A nanobody against a TetR-type protein from Bacillales

Our target, an HTH tetR-type domain-containing protein from Bacillales, has this sequence: MKQRILTETIHQIQTKGFTFTINDLAKQLAVSKRTIYEHFSSKDEIVDEVIRNVIESIQETEKNIAEDDALQTVEKIKCILICIPQQFKFMDARLLVELKKYHYNQWLKLDQFLREGWSTVIGLIEEGMREGSIRQIQVPFFIEVYLGALNRIYDPMFIEKSDYTLGSMLESIMDMLLYGISNSK

Our starting binder is this nanobody: QVQLQESGGGLVQPGGSLRLSCAASGRTRSAPYMSWFRQAPGKEREFVATADNNGIFIFYADSVQGRFTVSRDNAKNTVYLQMNSLKPEDTAVYYCAIDRYGSWDDDYDYWGQGTQVTVSS

Structure prediction before any mutation:
Amino acid sequence: MKQRILTETIHQIQTKGFTFTINDLAKQLAVSKRTIYEHFSSKDEIVDEVIRNVIESIQETEKNIAEDDALQTVEKIKCILICIPQQFKFMDARLLVELKKYHYNQWLKLDQFLREGWSTVIGLIEEGMREGSIRQIQVPFFIEVYLGALNRIYDPMFIEKSDYTLGSMLESIMDMLLYGISNSK
Amino acid sequence: QVQLQESGGGLVQPGGSLRLSCAASGRTRSAPYMSWFRQAPGKEREFVATADNNGIFIFYADSVQGRFTVSRDNAKNTVYLQMNSLKPEDTAVYYCAIDRYGSWDDDYDYWGQGTQVTVSS
Repeated sequence: MKQRILTETIHQIQTKGFTFTINDLAKQLAVSKRTIYEHFSSKDEIVDEVIRNVIESIQETEKNIAEDDALQTVEKIKCILICIPQQFKFMDARLLVELKKYHYNQWLKLDQFLREGWSTVIGLIEEGMREGSIRQIQVPFFIEVYLGALNRIYDPMFIEKSDYTLGSMLESIMDMLLYGISNSK
Repeated sequence: QVQLQESGGGLVQPGGSLRLSCAASGRTRSAPYMSWFRQAPGKEREFVATADNNGIFIFYADSVQGRFTVSRDNAKNTVYLQMNSLKPEDTAVYYCAIDRYGSWDDDYDYWGQGTQVTVSS
């Protein structure tokens, strides 16, 4: 039941955003509101569980990439920085703006994860500099440039005027950061 | 190495049902997503459905929403596609795909050989 509630919540977020109600969930699942409340005390708790699952999926993907001996260090960095669970591939980037508006505490958890979850990437960059696959750079500056780009693509004015998905924007950002724009090197 | 084997395709009348299976074999980490794609003759391959390990993050293309259901059996490392209310437009080769790293693009790591689904009267 708990998993069915979460799956339907994600479907409702995709179709109507964060304005869905507990009654909407109960109706679609053909259960009572009481049945939903046996598993979750509030709509905020349901959204909190969705965000926790997003974060855990990203962390598991990050771990699997970092531990993959078949990948070069630069490949690991690229994959980690663009690997967001496929659920974001099919979600409008504007849903992150709605999350902040309607479920601020859950948005804070996701935002804090994105700002503080750099230890693996920093370690990989430092490994690349030690082994020579990455030239000597100011690692804190690289991270600030990436974060600045992320903050721009989350800007409501930019998102609303764009046909881009979050995934396609992240891929383009990483391509420019890793390889630049010049053809002659 | 991972190998994907689709099965369950065939010929069905409009309004009918089919259930596709895709078994993954070989040495692999737990794949975060197993996905279905399809390619009709003369068209580009298109996304159909995906399911994560826990069956929580499930997504469908608009053209199949409400008619198709994706599910996973992680003990068998198998993804299923239950296709109901089939239409002639659903005629295609159906492919299973795994992306071990959750990529955003159609840059999937492993693809099956495909199974033919034909919907005609």

Residues are numbered sequentially along each chain, with no antibody numbering scheme. Every structure and every effect on binding here is computed, and none is measured.

The site is mostly helical. The nanobody's CDR2 lies against the target's Q3 to Q14 stretch and its N53 and V54. CDR3 reaches target I65, D68, the region from I82 to K89, and L166 and G167. Each round changes the incumbent, the best design up to that point.

Round 1. We begin with Y33F in CDR1, where the tyrosine rests against target Q86 and hydrogen-bonds to Q87. Predicted affinity rises. The phenylalanine gives up the hydrogen bond but touches both glutamines, so the ring seems to be the useful part, and the hydroxyl may not repay the cost of shedding its water. This design becomes the incumbent.

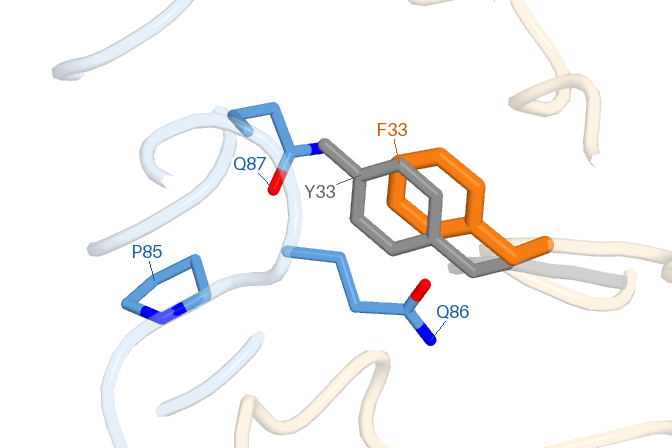
Y33F beside target P85, Q86 and Q87, with the old side chain gray, the new one orange and target residues blue. These views use one predicted model apiece and draw its polar contacts as dashes; the text follows the consensus of the predictions, so the two can differ.

Round 2. T50G+S103Y changes CDR2 and CDR3 together. In the incumbent, T50 has no lasting contact with the target, and S103 only grazes target C83. The pair is predicted to be helpful, and we keep both. G50 stays out of contact, while Y103 lies against target C79 and C83 and hydrogen-bonds to K89 through its backbone. Binder D52 also meets target Q87, and binder D99 bonds to Q86. A ring covering nonpolar surface is a plausible explanation, but we cannot divide the credit between the substitutions.

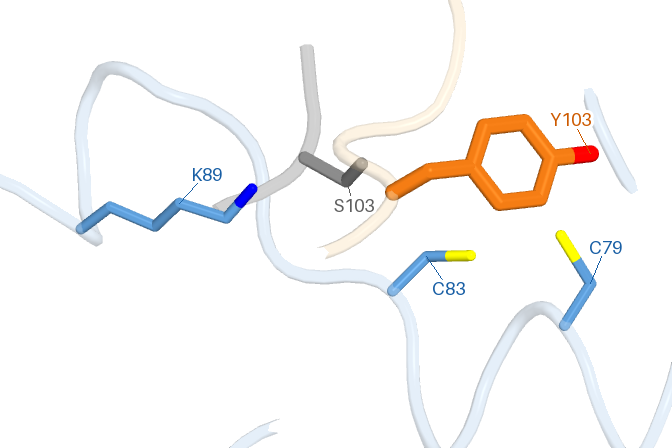
S103Y with target C79, C83 and K89, the old binder superimposed on the new pose.

Round 3. Next is N53R, at a CDR2 asparagine that makes no consistent contact with the target. Predicted affinity goes up, and R53 joins the incumbent. The arginine just brushes target E60, and binder Y103 gains a backbone hydrogen bond to target Q86. A positive charge near a glutamate may help, though so light a contact does not fully explain the gain.

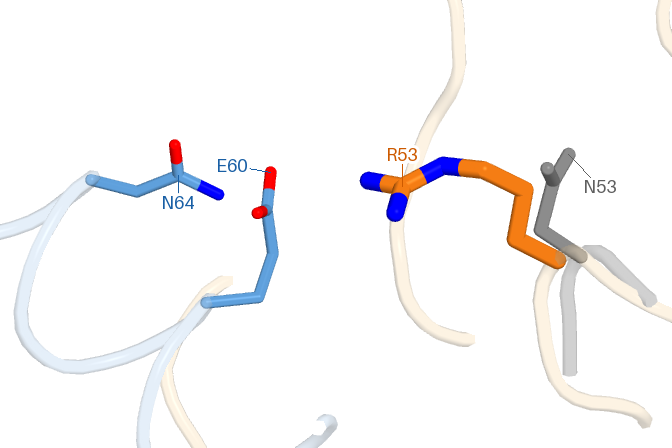
N53R near target E60 and N64.

Round 4. Now take G55R+Y101F. The backbone of G55 in CDR2 hydrogen-bonds to target T7. Y101 in CDR3 nestles among target T61, N64, I65, D68, C79 and C83, and hydrogen-bonds to D68. Predicted affinity falls sharply, and the model cannot place the binder reliably. Arginine may crowd a turn that suits glycine, and phenylalanine has no hydroxyl to offer D68. Either or both could be responsible.

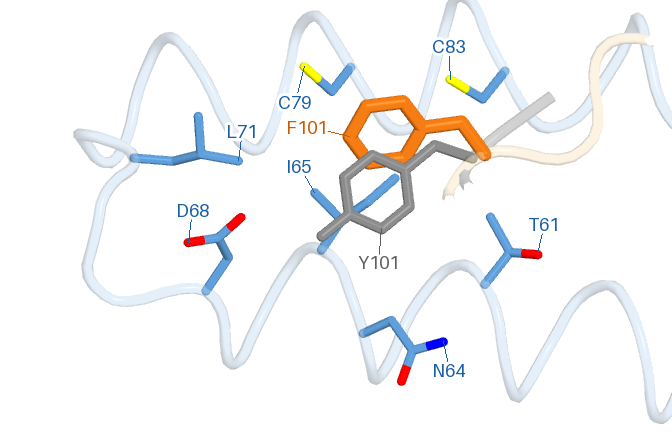
Y101F among target T61, N64, I65, D68, L71, C79 and C83.

Round 5. Y103W+Y108V alters two CDR3 tyrosines. Y103 touches target C83 and makes backbone hydrogen bonds to Q86 and K89, while Y108 only skims Q86. Together they are predicted to be very harmful. W103 reaches target C79 and C83 but lacks both backbone bonds, V108 drops out of contact, and binder G102 loses its bond to K89. The larger ring may push the loop out of position, although the valine could also contribute.

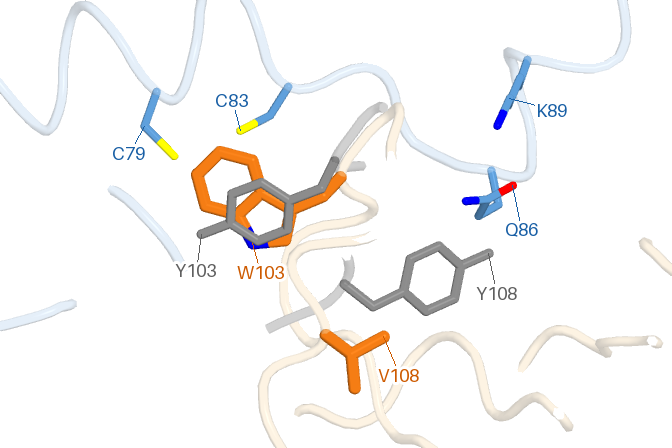
Y103W+Y108V with target C79, C83, Q86 and K89.

Round 6. D52R reverses the charge of a CDR2 residue that sits against target Q87. The result is a steep fall in predicted affinity. No dependable binding arrangement emerges, so we have no new contacts to read. Perhaps the long, positive side chain cannot fit where the short aspartate does.

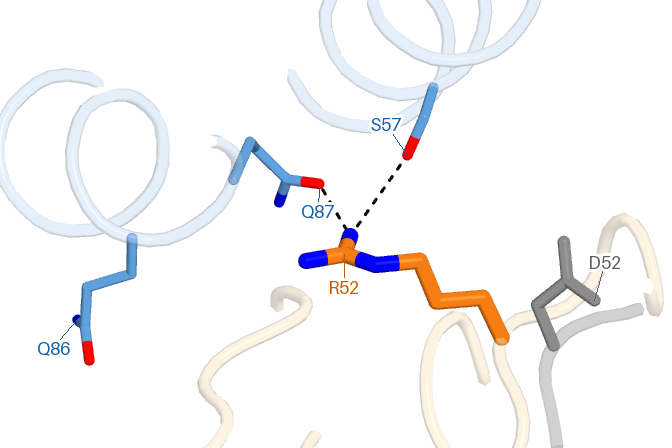
D52R with target S57, Q86 and Q87.

Round 7. With F59Q we replace a CDR2 ring that contacts target Q14, Q86 and F90. Predicted affinity falls a long way. The glutamine holds no stable contact, and over in CDR3, Y101 lets go of target T61, N64 and C79. A flexible, polar side chain probably cannot replace a flat, nonpolar face against F90, and the loss appears to spread across the interface.

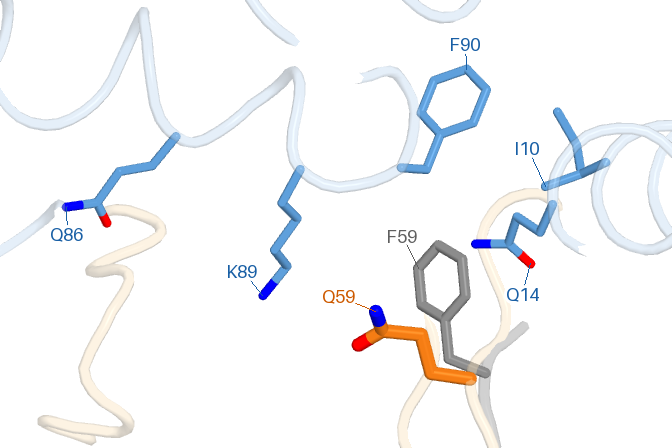
F59Q with target I10, Q14, Q86, K89 and F90.

Round 8. Consider I56Y, also in CDR2. The isoleucine leans on target Q3 and L6, and its backbone hydrogen-bonds to T7. This substitution is predicted to be harmful. Tyrosine keeps Q3 and L6 and adds target N53, but the bond to T7 goes, as does the one from binder Y103 to target Q86. The extra bulk may shift the backbone away from the helix.

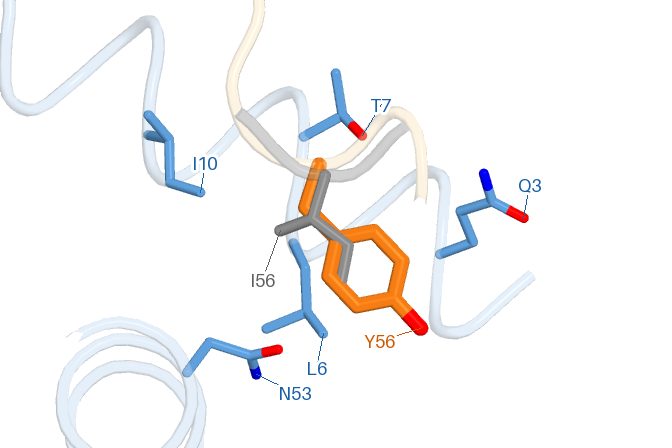
I56Y with target Q3, L6, T7, I10 and N53.

Round 9. In P32V+F59Y, the CDR1 proline has only a glancing contact with target Q87, while F59 meets Q14, Q86 and F90. Predicted affinity drops heavily. V32 lightly touches target E60, N64 and Q87. Y59 retains Q14 and F90 and hydrogen-bonds to the backbone of Q86 and Q87, yet binder Y103 loses its bond to Q86 and binder W104 its bond to I82. Position 59 may dislike polar groups, which would fit the glutamine result, but removing the rigid proline could matter too.

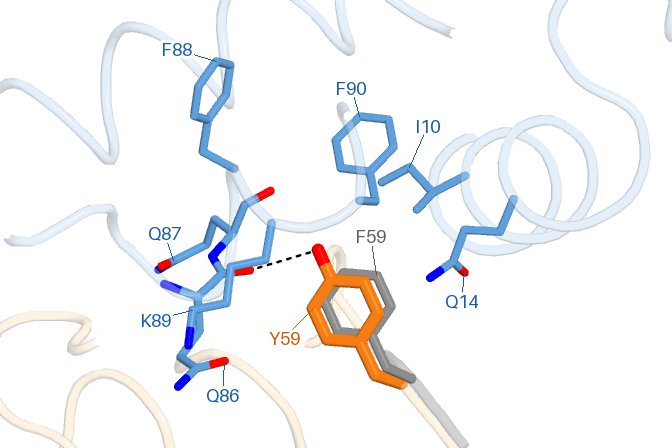
F59Y with target I10, Q14 and Q86 through F90.

Round 10. R100L replaces the CDR3 arginine that forms a salt bridge with target D68. Here predicted affinity falls. Leucine makes only faint contact with target T61 and N64. Binder R27 takes up a salt bridge to D68, but in CDR2, I56 loses its bond to target T7 and F57 parts from target N53 and F90. The binder seems to settle differently without the charge at position 100, and the substitute bridge does not compensate.

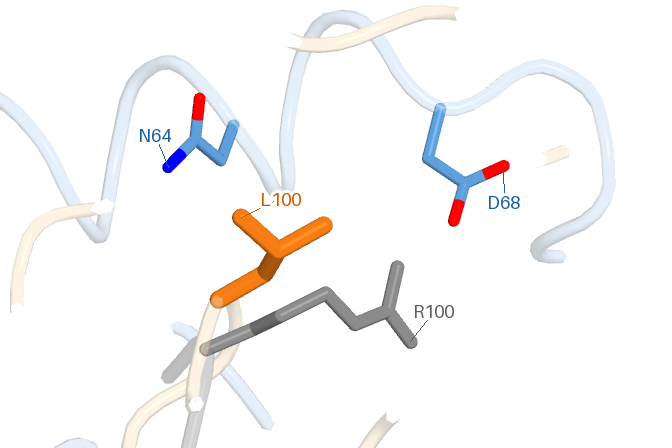
R100L near target N64 and D68.

Round 11. We turn to I56P+G102R. I56 contacts target Q3, L6 and T7, while G102 in CDR3 pairs backbone to backbone with target I84 and also bonds to K89. The combination is predicted to be harmful. P56 keeps the T7 bond and touches target L6, I10 and N53, but neighboring G55 loses its own T7 bond. R102 merely grazes target C83, without either of glycine's bonds. Both loops lose backbone interactions, so neither substitution can be singled out.

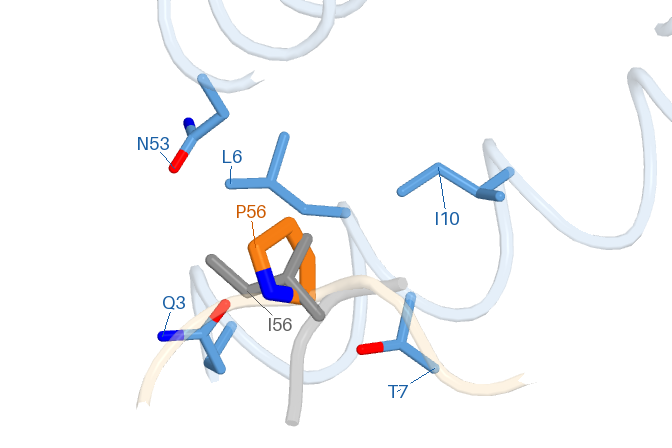
I56P with target Q3, L6, T7, I10 and N53.

Round 12. Y101P acts on the tyrosine that bonds to target D68 and spans the surface from T61 and I65 to C79 and C83. Predicted affinity plunges, and the position of the binder becomes uncertain. Proline removes both ring and hydroxyl and constrains the backbone, so it probably costs packing, hydrogen bonding and loop shape at once.

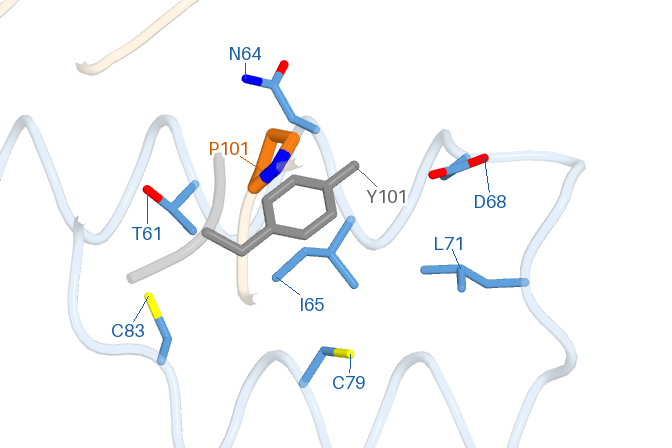
Y101P among target T61, N64, I65, D68, L71, C79 and C83.

Round 13. A31L+W104L pairs a CDR1 alanine, which has no regular target contact, with a CDR3 tryptophan. W104 hydrogen-bonds to the backbone of target I82 and fits against I84, K89, L166, G167 and L170. The predicted effect is strongly harmful. L31 remains out of contact. L104 touches target I84, Q86 and K89 and makes a backbone bond with I84, but loses I82 and the L166 to L170 patch. Leucine's shorter reach is the likelier cause, though it is not tested alone.

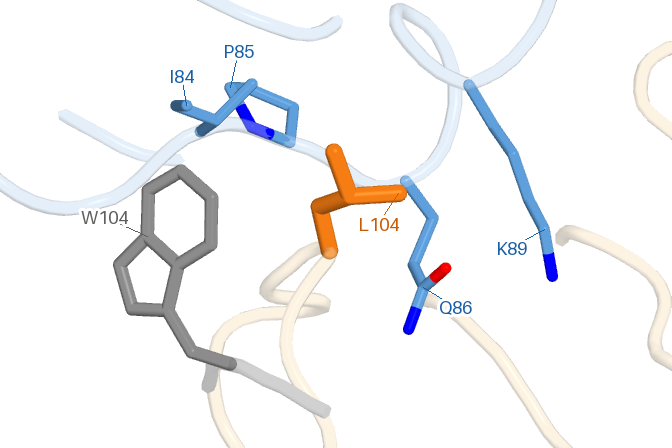
W104L with target I84, P85, Q86 and K89, the old binder superimposed on the new pose.

Round 14. W104E changes only that tryptophan, with its bond to target I82 and its contacts from I84 to L170. Predicted affinity falls steeply. Glutamate retains just target K89, and binder G102 and Y103 each lose a backbone hydrogen bond. A carboxylate is a poor match for this largely nonpolar patch. With the leucine result, this suggests the position needs size as well as hydrophobicity.

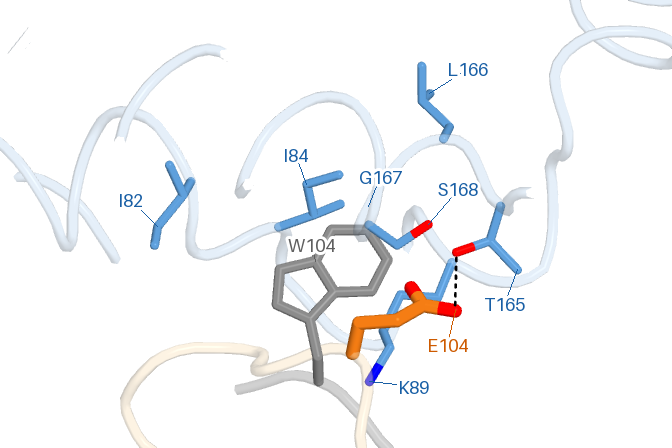
W104E with target I82, I84, K89 and T165 through S168.

Round 15. F33Y+G102I restores the original tyrosine where F33 touches target Q86, and replaces the glycine that bonds to target I84 and K89. These substitutions are predicted to do great harm. Y33 still touches Q86. I102 lies against target I84 and P85 without either backbone bond, and binder Y101 loses target C79 and C83. As with arginine, a side chain at 102 may prevent close backbone pairing, but round 1 suggests that Y33 carries a cost as well.

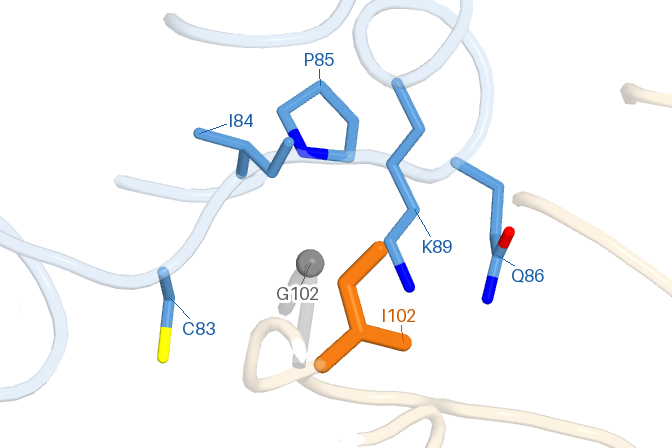
G102I with target C83, I84, P85, Q86 and K89.

Round 16. D52G strips away the CDR2 side chain that meets target Q87. Predicted affinity falls, though less than with arginine. Glycine hardly reaches Q87. New contacts appear nearby, including a backbone bond from binder P32 to Q87, but binder Y101 loses target T61 and binder Y103 its bond to Q86. Both replacements fit the idea that aspartate has a useful size and charge here.

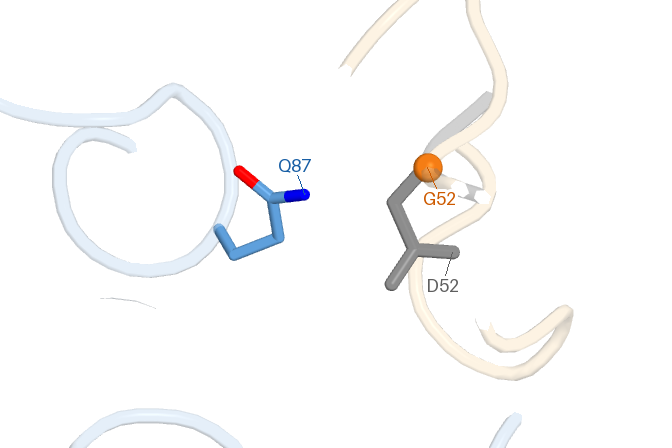
D52G beside target Q87.

Round 17. Y101S+W104E replaces the tyrosine that bonds to target D68 and the tryptophan that reaches target I82 and L166. We see a large fall in predicted affinity. S101 scarcely meets target C83, E104 has no persistent contact, and binder Y103 loses C83. Removing both rings probably leaves CDR3 little to grip with. Since W104E alone is already predicted to be very harmful, serine's share is unclear.

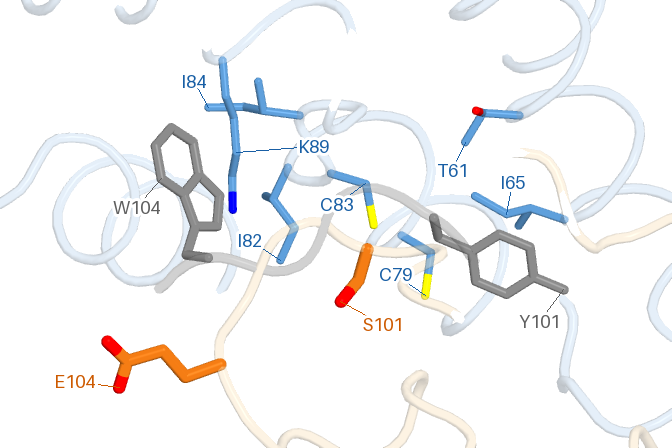
Y101S+W104E with target T61, I65, C79, I82, C83, I84 and K89.

The best design overall is the incumbent from round 3, carrying Y33F+T50G+N53R+S103Y. Its predicted affinity is far above that of the start, and its interface is modelled with confidence.

Here is its sequence: QVQLQESGGGLVQPGGSLRLSCAASGRTRSAPFMSWFRQAPGKEREFVAGADRNGIFIFYADSVQGRFTVSRDNAKNTVYLQMNSLKPEDTAVYYCAIDRYGYWDDDYDYWGQGTQVTVSS

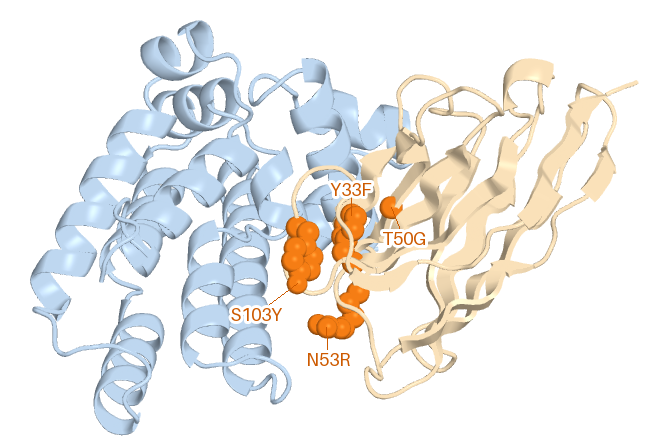
The whole final complex, with the target pale blue, the binder pale orange and side chains that differ from the start as orange spheres.

So what does this target want? In CDR3, the predictions favor a tyrosine at 101 that covers the surface around target I65 and C83 and bonds to D68, and a tryptophan at 104 that reaches target I82 and the L166 to L170 patch. They favor arginine at 100, opposite target D68. Glycine at 102 and tyrosine at 103 appear to hold the backbone close to target I84, Q86 and K89, although those positions are only tested in paired substitutions.

In CDR1 and CDR2, the predictions favor phenylalanine at 33 against target Q86 and at 59 against target F90, aspartate at 52 by target Q87, and arginine at 53 near target E60. Isoleucine at 56 suits the target's first helix, where it and G55 make backbone bonds to T7. Binder F57 and I58 also contribute contacts, but are never varied.

The predictions argue against shrinking or charging the aromatic anchors, and against bulk where the binder's backbone approaches the target. They also caution against adding hydrogen bonds or contacts in one place at the expense of the backbone bonds that seem to seat the loops.